Biochemist: The target is ribosomal protein HS6-type (S12/L30/L7a) from Hathewaya, possibly a single domain of it.

Target sequence: MCLIKLSIINPGGIVMFKKDSKKIIGVKQSIKALKNLESLSYVQVYVARDAAEKVIKPLLELAQNNTLDVIYIPTMQELGEICNIDVGAAAALILENNIIDL

Starting binder: PSIKEEARELIREYLIKRFQLEPEEAEEVMKAMSPEQFEKIEKMMEKLIEEIKKEKGKGAEISIKDLQQHSEELELIIDKLADAVEEYLKRKSQ

Predicted complex (target, then binder):
């Protein structure tokens, strides 16, 4: 599986990886980011189908309110693998920005 | 191992695996939290372990995969751990 790689420079402190795609992992972390990012045009929302609906519902509502597409991944384990972490994840944002290298 | 020790080991393991910390860094995060902050996280994990043991049996070994089947409770714990990791990384990046 080819992983999406992003290089992101963000003065707001949202940089997670220099070499890999910029990711925000977690439901509450994703909600906070969606409310605080300057632009959502580069944001992709991922959720796991086997996560509890109560857990992901607030994120889904926020994504819908902002007209963001949601990508559903079959399991939390698979979403964790996409995020390049060794545990599962219920949700994540992937940020695809134009990046100015330093 | 006591349930408290089990909880601490799962917290440490989760810090390493979720936030991609070296074992030494995970220990530093745990020590950097105030006693009250860490105790709250520890109690939340203990409660989750007890629930899983009711499902799997009292002698069951609890894994990260087991925790993920309780995603609502786990997300609350992750949120608090994320705050602690963020603070730790801010101090380190001065």

Structural biologist: Every structure and binding outcome here is a computational prediction, and none comes from an assay.

Biochemist: What does p.Glu72His + p.Glu75His + p.Asp79His do to the binder?

Structural biologist: Predicted binding is much weaker. In the parent, here the starting binder, these acids line helix 5: Glu72 forms a salt bridge with target Lys54, Glu75 hydrogen-bonds to the backbone of target Val27, and Asp79 rests against target Lys28. Mostly neutral histidines probably suit this lysine-bearing surface poorly, though the design cannot be placed reliably.

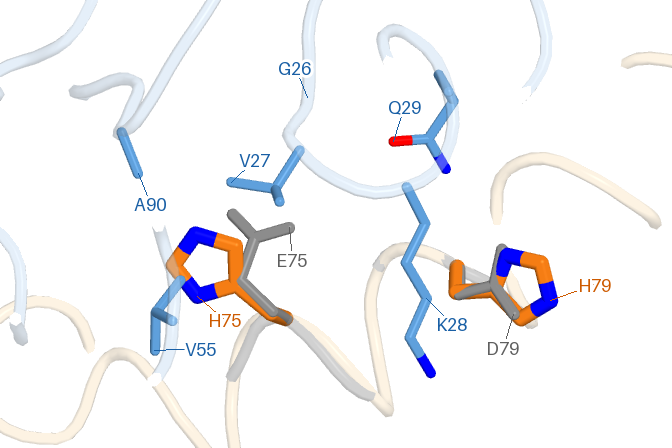
Swaps p.Glu75His + p.Asp79His overlaid on the parent's pose near target Val27 and Lys28, with old side chains gray, new ones orange and target residues blue. The close-ups each come from a single predicted structure, whose polar contacts are dashed; a bond that most other predictions lack is treated as absent in the text.

Biochemist: What about p.Glu72Ile + p.Asp79Tyr?

Structural biologist: Predicted affinity is lower than the parent's. Neither replacement offers a negative charge to target Lys54 or Lys28, which may account for it. Their new contacts are uncertain.

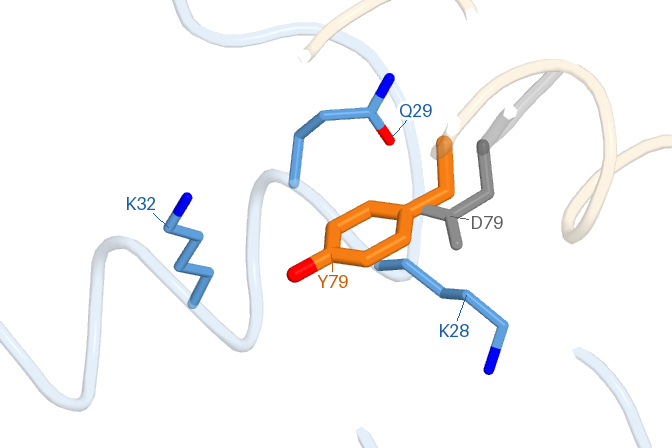
Swap p.Asp79Tyr beside target Lys28, Gln29 and Lys32.

Biochemist: And p.Arg18Glu + p.Glu75Asp + p.Asp79Ser?

Structural biologist: That is expected to hurt badly. The parent's Arg18, in helix 1, hydrogen-bonds to the target's Ile25 backbone and lies against Ile25 and Val87. Glutamate cannot donate such a bond, and Asp75 may be too short to reach target Val27. Without a dependable pose, both remain inferences.

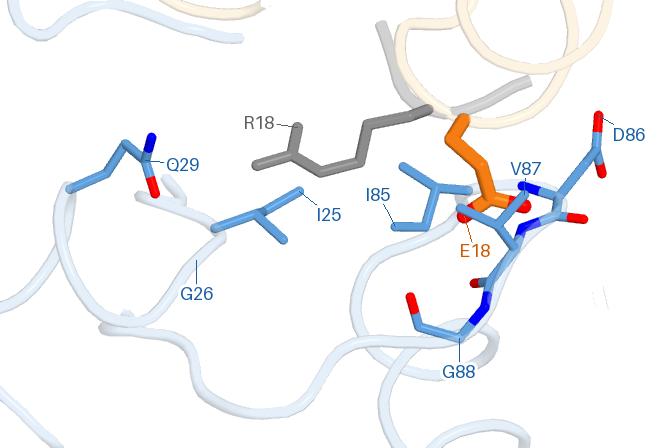
Swap p.Arg18Glu overlaid on the parent's pose near target Ile25 and Val87.

Biochemist: How does p.Gln20Glu + p.Glu72Asp + p.Glu75Leu fare?

Structural biologist: It is predicted to destabilize the complex greatly, and no clear pose emerges. The parent's loop residue Gln20 bonds to the backbone of target Asn84. Glutamate lacks its amide donor, Asp72 has less reach toward target Lys54, and the Leu75 side chain cannot hydrogen-bond, so several polar links may fail together.

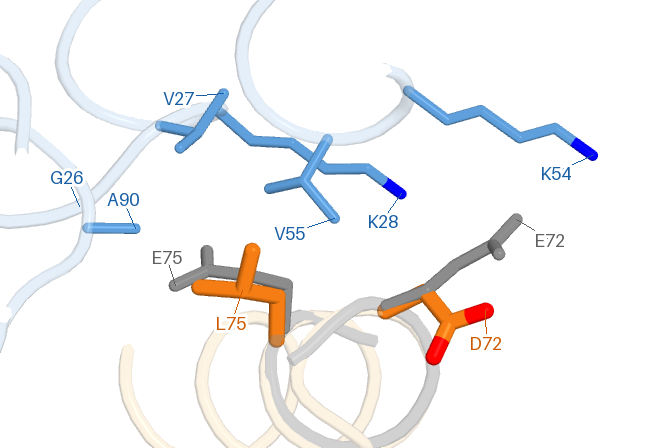
Swaps p.Glu72Asp + p.Glu75Leu overlaid on the parent's pose near target Val27, Lys54 and Val55.

Biochemist: What follows from p.Tyr14Thr + p.Gln20Trp + p.Glu72Gly?

Structural biologist: Much weaker predicted binding. The parent's Tyr14 leans on target Val87, which threonine may not reach. Tryptophan puts bulk where Gln20 meets target Asn84 and Ile85, and glycine removes the acid facing target Lys54 while possibly loosening the helix. The placement is too uncertain to confirm any of this.

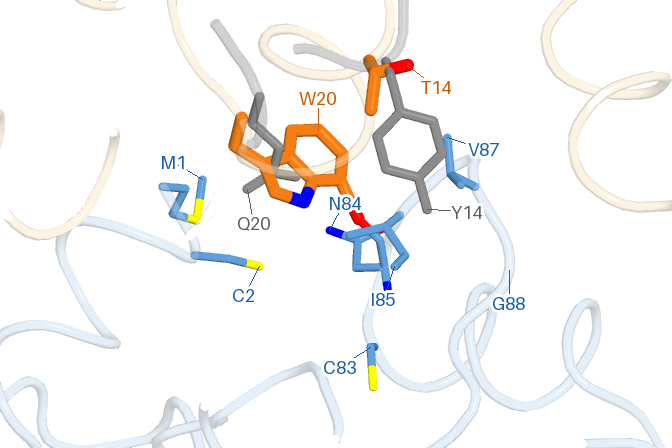
Swaps p.Gln20Trp + p.Tyr14Thr with target Asn84, Ile85 and Val87.

Biochemist: And p.Ser71Thr + p.Glu72Leu + p.Glu75Asp?

Structural biologist: This design is predicted to be damaging. Thr71 and Leu72 both settle against target Val55, giving up Ser71's bond to the target's Ala52 backbone and the salt bridge to Lys54. Asp75 touches target Lys28 but misses the Val27 backbone. A new salt bridge from binder Asp79 to target Lys32 apparently does not compensate.

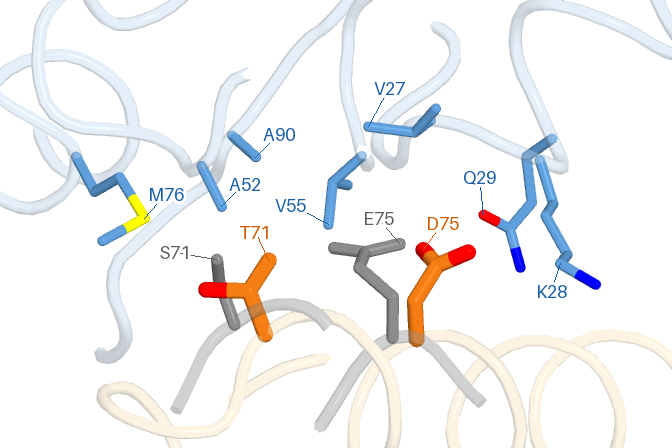
Swaps p.Glu75Asp + p.Ser71Thr with target Val27, Lys28, Ala52 and Val55.

Biochemist: What about p.Arg18Tyr + p.Ser71Gln + p.Glu86Asp?

Structural biologist: Predicted binding is stronger, and this becomes the parent. The longer Gln71 bonds to the target backbone at Asp50 as well as Ala52, and fits against Ala51, Ala52 and Met76. Tyr18 bonds to the target backbone at Gly26 as well as Ile25, and adds contact with Ile85. Binder position 86 has no lasting contact either way. The added reach at 71 or the ring at 18 could be responsible, but neither is isolated.

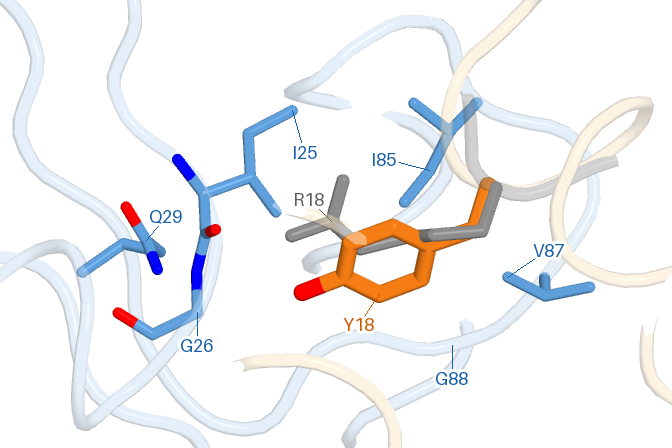
Swap p.Arg18Tyr with target Ile25, Gly26, Ile85 and Val87.

Biochemist: How does p.Glu72Tyr + p.Ala82Leu compare with that parent?

Structural biologist: Its predicted affinity is far lower. Tyr72 still touches target Lys54 but cannot form the salt bridge, while Leu82 meets target Gln29 as alanine does. Binder Glu75 and Asp79 also lose hydrogen bonds to target Val27 and Gln29, respectively. Contact without charge seems a poor substitute at 72.

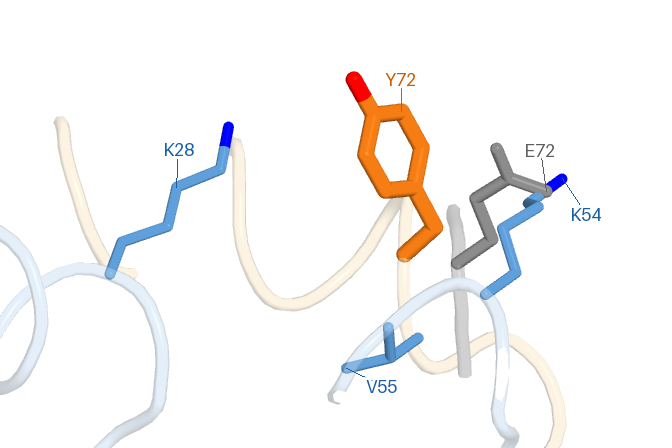
Swap p.Glu72Tyr with target Lys28, Lys54 and Val55.

Biochemist: And p.Gln71His + p.Glu72Met + p.Ala82Val?

Structural biologist: Those swaps are expected to hurt. His71 keeps the bond to target Ala52 but loses the one to Asp50, Met72 lies on target Lys54 and Val55 without pairing charges, and Val82 stays on target Gln29. The binder also shifts, and its Lys17 and Tyr18 lose their bonds to the target backbone, so the cost may extend to helix 1.

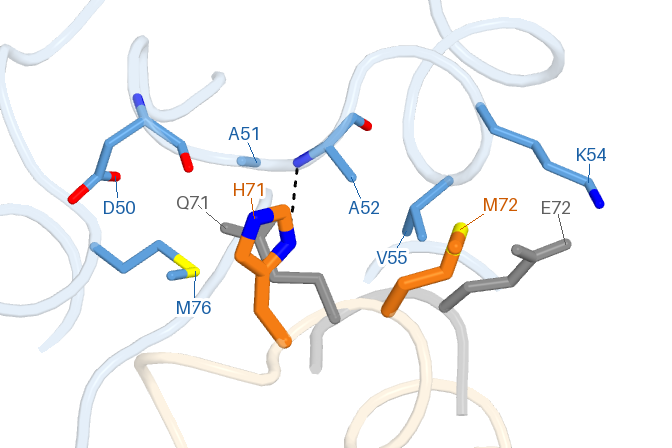
Swaps p.Gln71His + p.Glu72Met with target Asp50, Ala52, Lys54 and Met76.

Biochemist: What does p.Tyr18Phe + p.Gln71Pro + p.Ala82Asn do?

Structural biologist: It is predicted to destabilize the complex. Phe18 keeps the nonpolar contacts with target Ile25, Ile85 and Val87 but, lacking a hydroxyl, loses both backbone bonds. Pro71 also loses its position's backbone bonds, touches target Ala52 and Val55, and may strain the helix. Asn82 remains against target Gln29. Lost hydrogen bonding is a plausible cause.

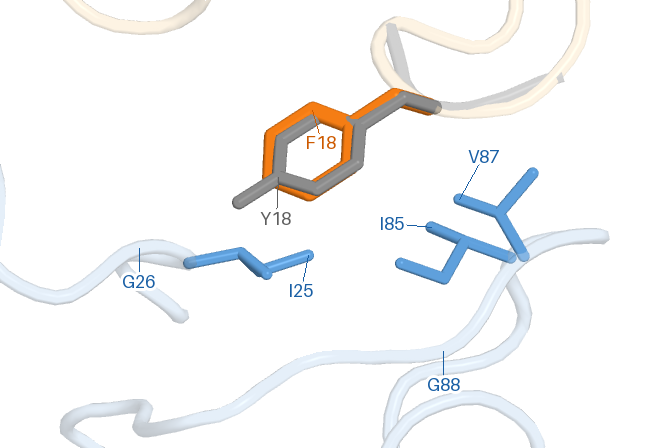
Swap p.Tyr18Phe with target Ile25, Gly26, Ile85 and Val87.

Biochemist: And p.Tyr18Arg + p.Gln69Lys + p.Leu89Lys?

Structural biologist: Predicted affinity is higher, so all three carry forward. Arg18 keeps the bond to target Ile25 while giving up Gly26 and Ile85, and neither lysine makes a lasting contact. Binder Tyr14 regains target Val87 and binder Gln20 regains the target's Asn84 backbone, but binder Glu75 loses its bond to target Val27. These trades do not clearly explain the gain.

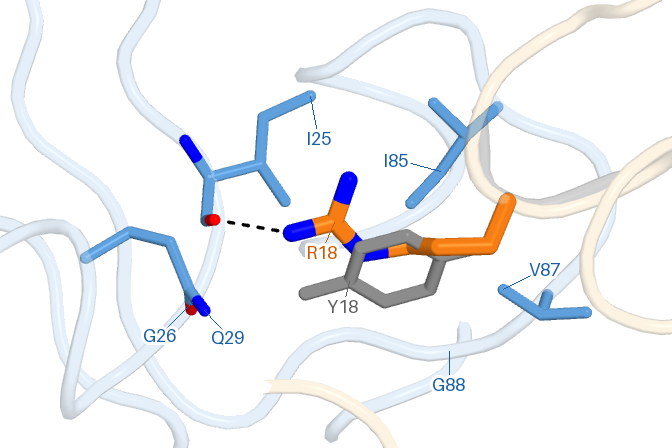
Swap p.Tyr18Arg with target Ile25, Gly26 and Val87.

Biochemist: How about p.Lys17Glu + p.Glu75Asp?

Structural biologist: The pair is predicted to be very damaging, with no trustworthy pose. The parent's Lys17 lies along target Asp86 and Val87, bonding to Asp86 backbone to backbone. Glutamate could keep that bond, but its charge may repel the aspartate. The shorter Asp75 may also withdraw from target Val27 and Val55.

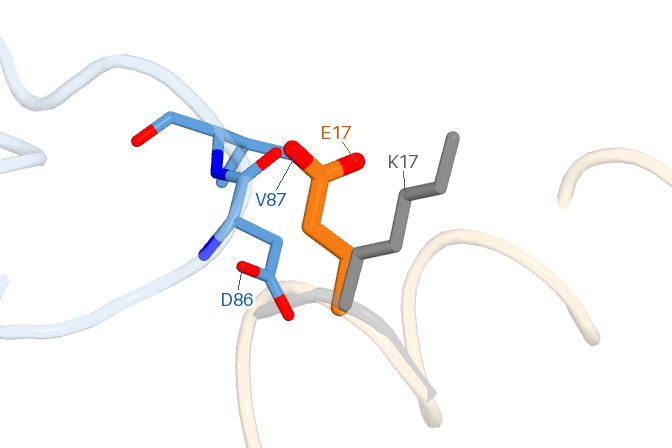
Swap p.Lys17Glu overlaid on the parent's pose beside target Asp86 and Val87.

Biochemist: What happens with p.Phe19Tyr + p.Ile78Ala?

Structural biologist: It is predicted to stabilize the complex and becomes the parent. In helix 5, Ile78 only grazes target Gln29, whereas Ala78 hydrogen-bonds to it through its own backbone. Binder Glu75 recovers its bond to target Val27, and binder Leu76 meets target Lys28. A smaller side chain may let the helix seat better, although Tyr19, without steady target contact, could contribute indirectly.

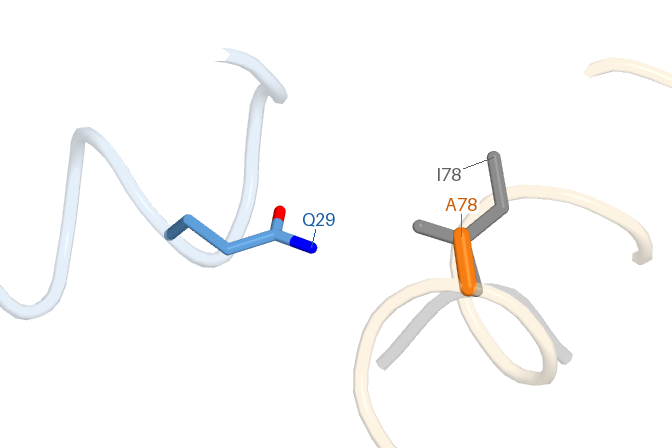
Swap p.Ile78Ala beside target Gln29.

Biochemist: And p.Pro1Gln + p.Arg18Tyr + p.Glu36Lys?

Structural biologist: Predicted binding is much weaker. Here Tyr18 lies against target Ile25, Gly26, Ile85 and Val87 without arginine's backbone bond. The binder also loses its salt bridge to target Lys54 and its bonds to the Asp86 and Val27 backbones. Binder positions 1 and 36 stay off the interface, so the ring may be unsettling this parent's fit.

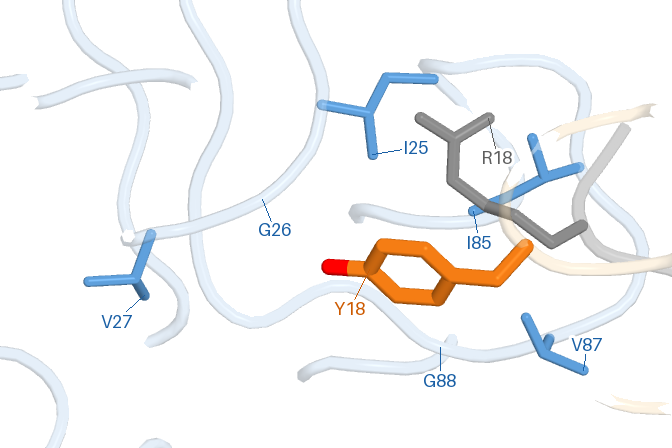
Swap p.Arg18Tyr with target Ile25, Gly26, Ile85 and Val87.

Biochemist: What about p.Gln68His + p.Leu76Gln + p.Asp79Asn?

Structural biologist: That design is expected to hurt. His68, in helix 4, preserves the bond to the target's Gly88 backbone. However, Gln76 leaves target Lys28, and neutral Asn79 loses the parent's salt bridge to target Lys32. Bonds to target Val27 and Gln29 also disappear, suggesting that helix 5 bears the cost.

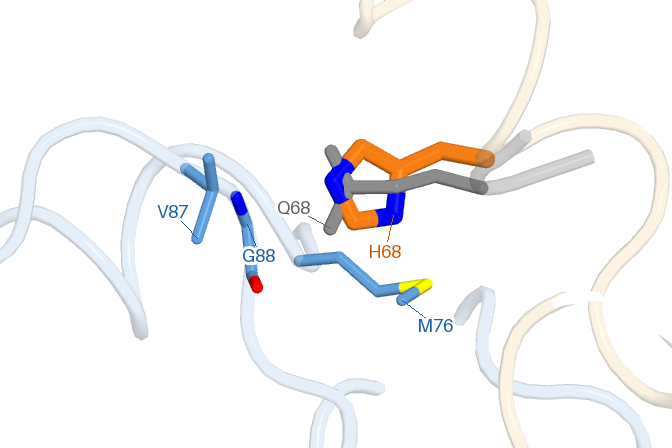
Swap p.Gln68His with target Met76, Val87 and Gly88.

Biochemist: How does p.Lys4Arg + p.Arg18Tyr fare?

Structural biologist: Predicted affinity is far lower. Tyr18 touches target Ile25 and Val87 but makes no backbone bond, and binder position 4 has no lasting contact. Links from helix 5 to target Lys54, Lys28 and Gln29 are lost too. Since tyrosine does hydrogen-bond in an earlier, improved design, its value probably depends on the surrounding sequence.

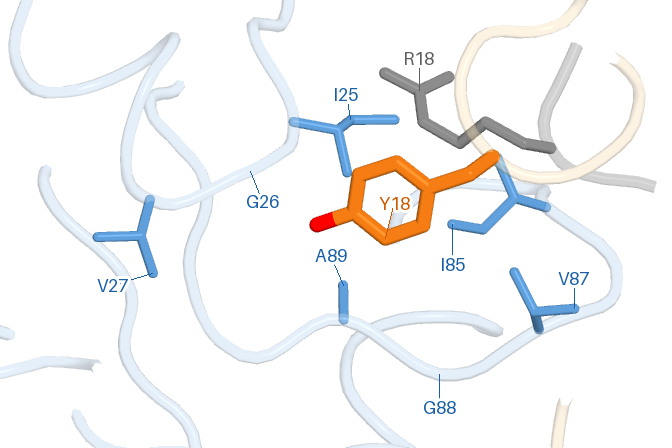
Swap p.Arg18Tyr with target Ile25, Gly26 and Val87.

Biochemist: And p.Ile3Leu + p.Tyr19Phe + p.Gln71Ser?

Structural biologist: This is predicted to be strongly damaging. The parent's Gln71 fits against target Ala51, Ala52 and Met76 and bonds to the Ala52 backbone, whereas Ser71 only brushes target Ala52 and Val55. Lost reach is the likeliest explanation, though binder positions 3 and 19, both without steady contacts, could act through the fold.

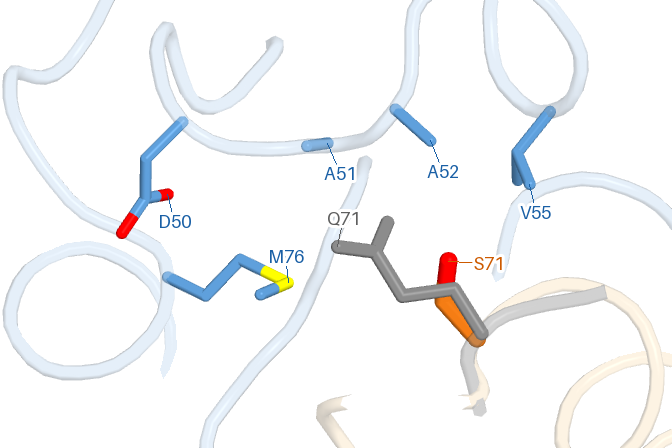
Swap p.Gln71Ser with target Ala51, Ala52, Val55 and Met76.

Biochemist: What does p.Leu76Phe + p.Asp79Glu do?

Structural biologist: Predicted binding is weaker. Phe76 scarcely reaches target Lys28, where leucine makes firm contact, and Glu79 pairs with target Lys28 instead of Lys32. Binder Asp83 also loses target Lys32, and binder Ala78 its bond to target Gln29. Side-chain shape seems to matter even with charge preserved.

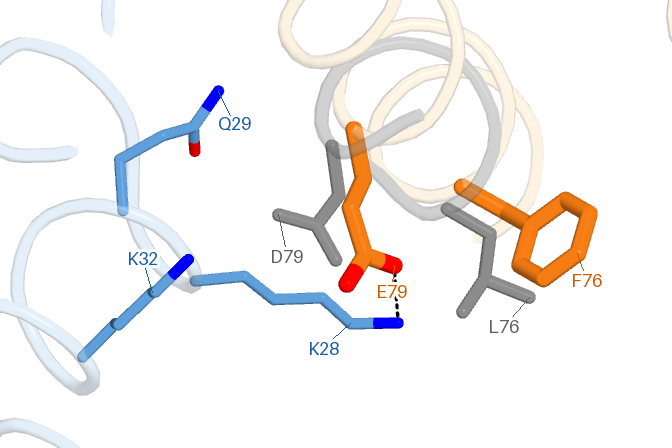
Swaps p.Asp79Glu + p.Leu76Phe with target Lys28, Gln29 and Lys32.

Biochemist: Which design is best overall?

Structural biologist: The current parent, carrying p.Phe19Tyr + p.Gln69Lys + p.Ser71Gln + p.Ile78Ala + p.Glu86Asp + p.Leu89Lys. Its predicted binding is much stronger than the starting binder's, and its interface is modelled with confidence.

Its sequence: PSIKEEARELIREYLIKRYQLEPEEAEEVMKAMSPEQFEKIEKMMEKLIEEIKKEKGKGAEISIKDLQKHQEELELIADKLADAVDEYKKRKSQ

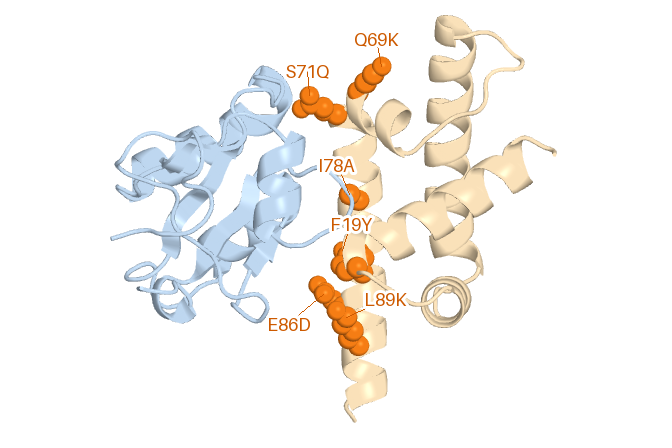
The whole final complex, with the target pale blue, the binder pale orange and side chains that differ from the start as orange spheres.

Biochemist: So what does this target want from a binder?

Structural biologist: The predictions favor hydrogen bonds to its exposed backbone, supported by nonpolar contact. Binder Gln71 supplies both around target Ala52, as does Glu75 at target Val27. Arg18 bonds to target Ile25 more consistently than tyrosine does, while binder Lys17, Gln20 and Gln68 hold the target loop from Asn84 to Gly88.

They also favor acids along helix 5 facing the target's lysines: Glu72 for Lys54, and Asp79 and Asp83 for Lys32. Nearby, leucine at binder position 76 and a small residue at 78 appear to suit target Lys28 and Gln29.

Designs fare worse in the predictions when they neutralize or resize the acids at 72, 75 and 79, put acids at 17 or 18, or shorten Gln71. Because the swaps always come in groups, each single-position preference remains an inference.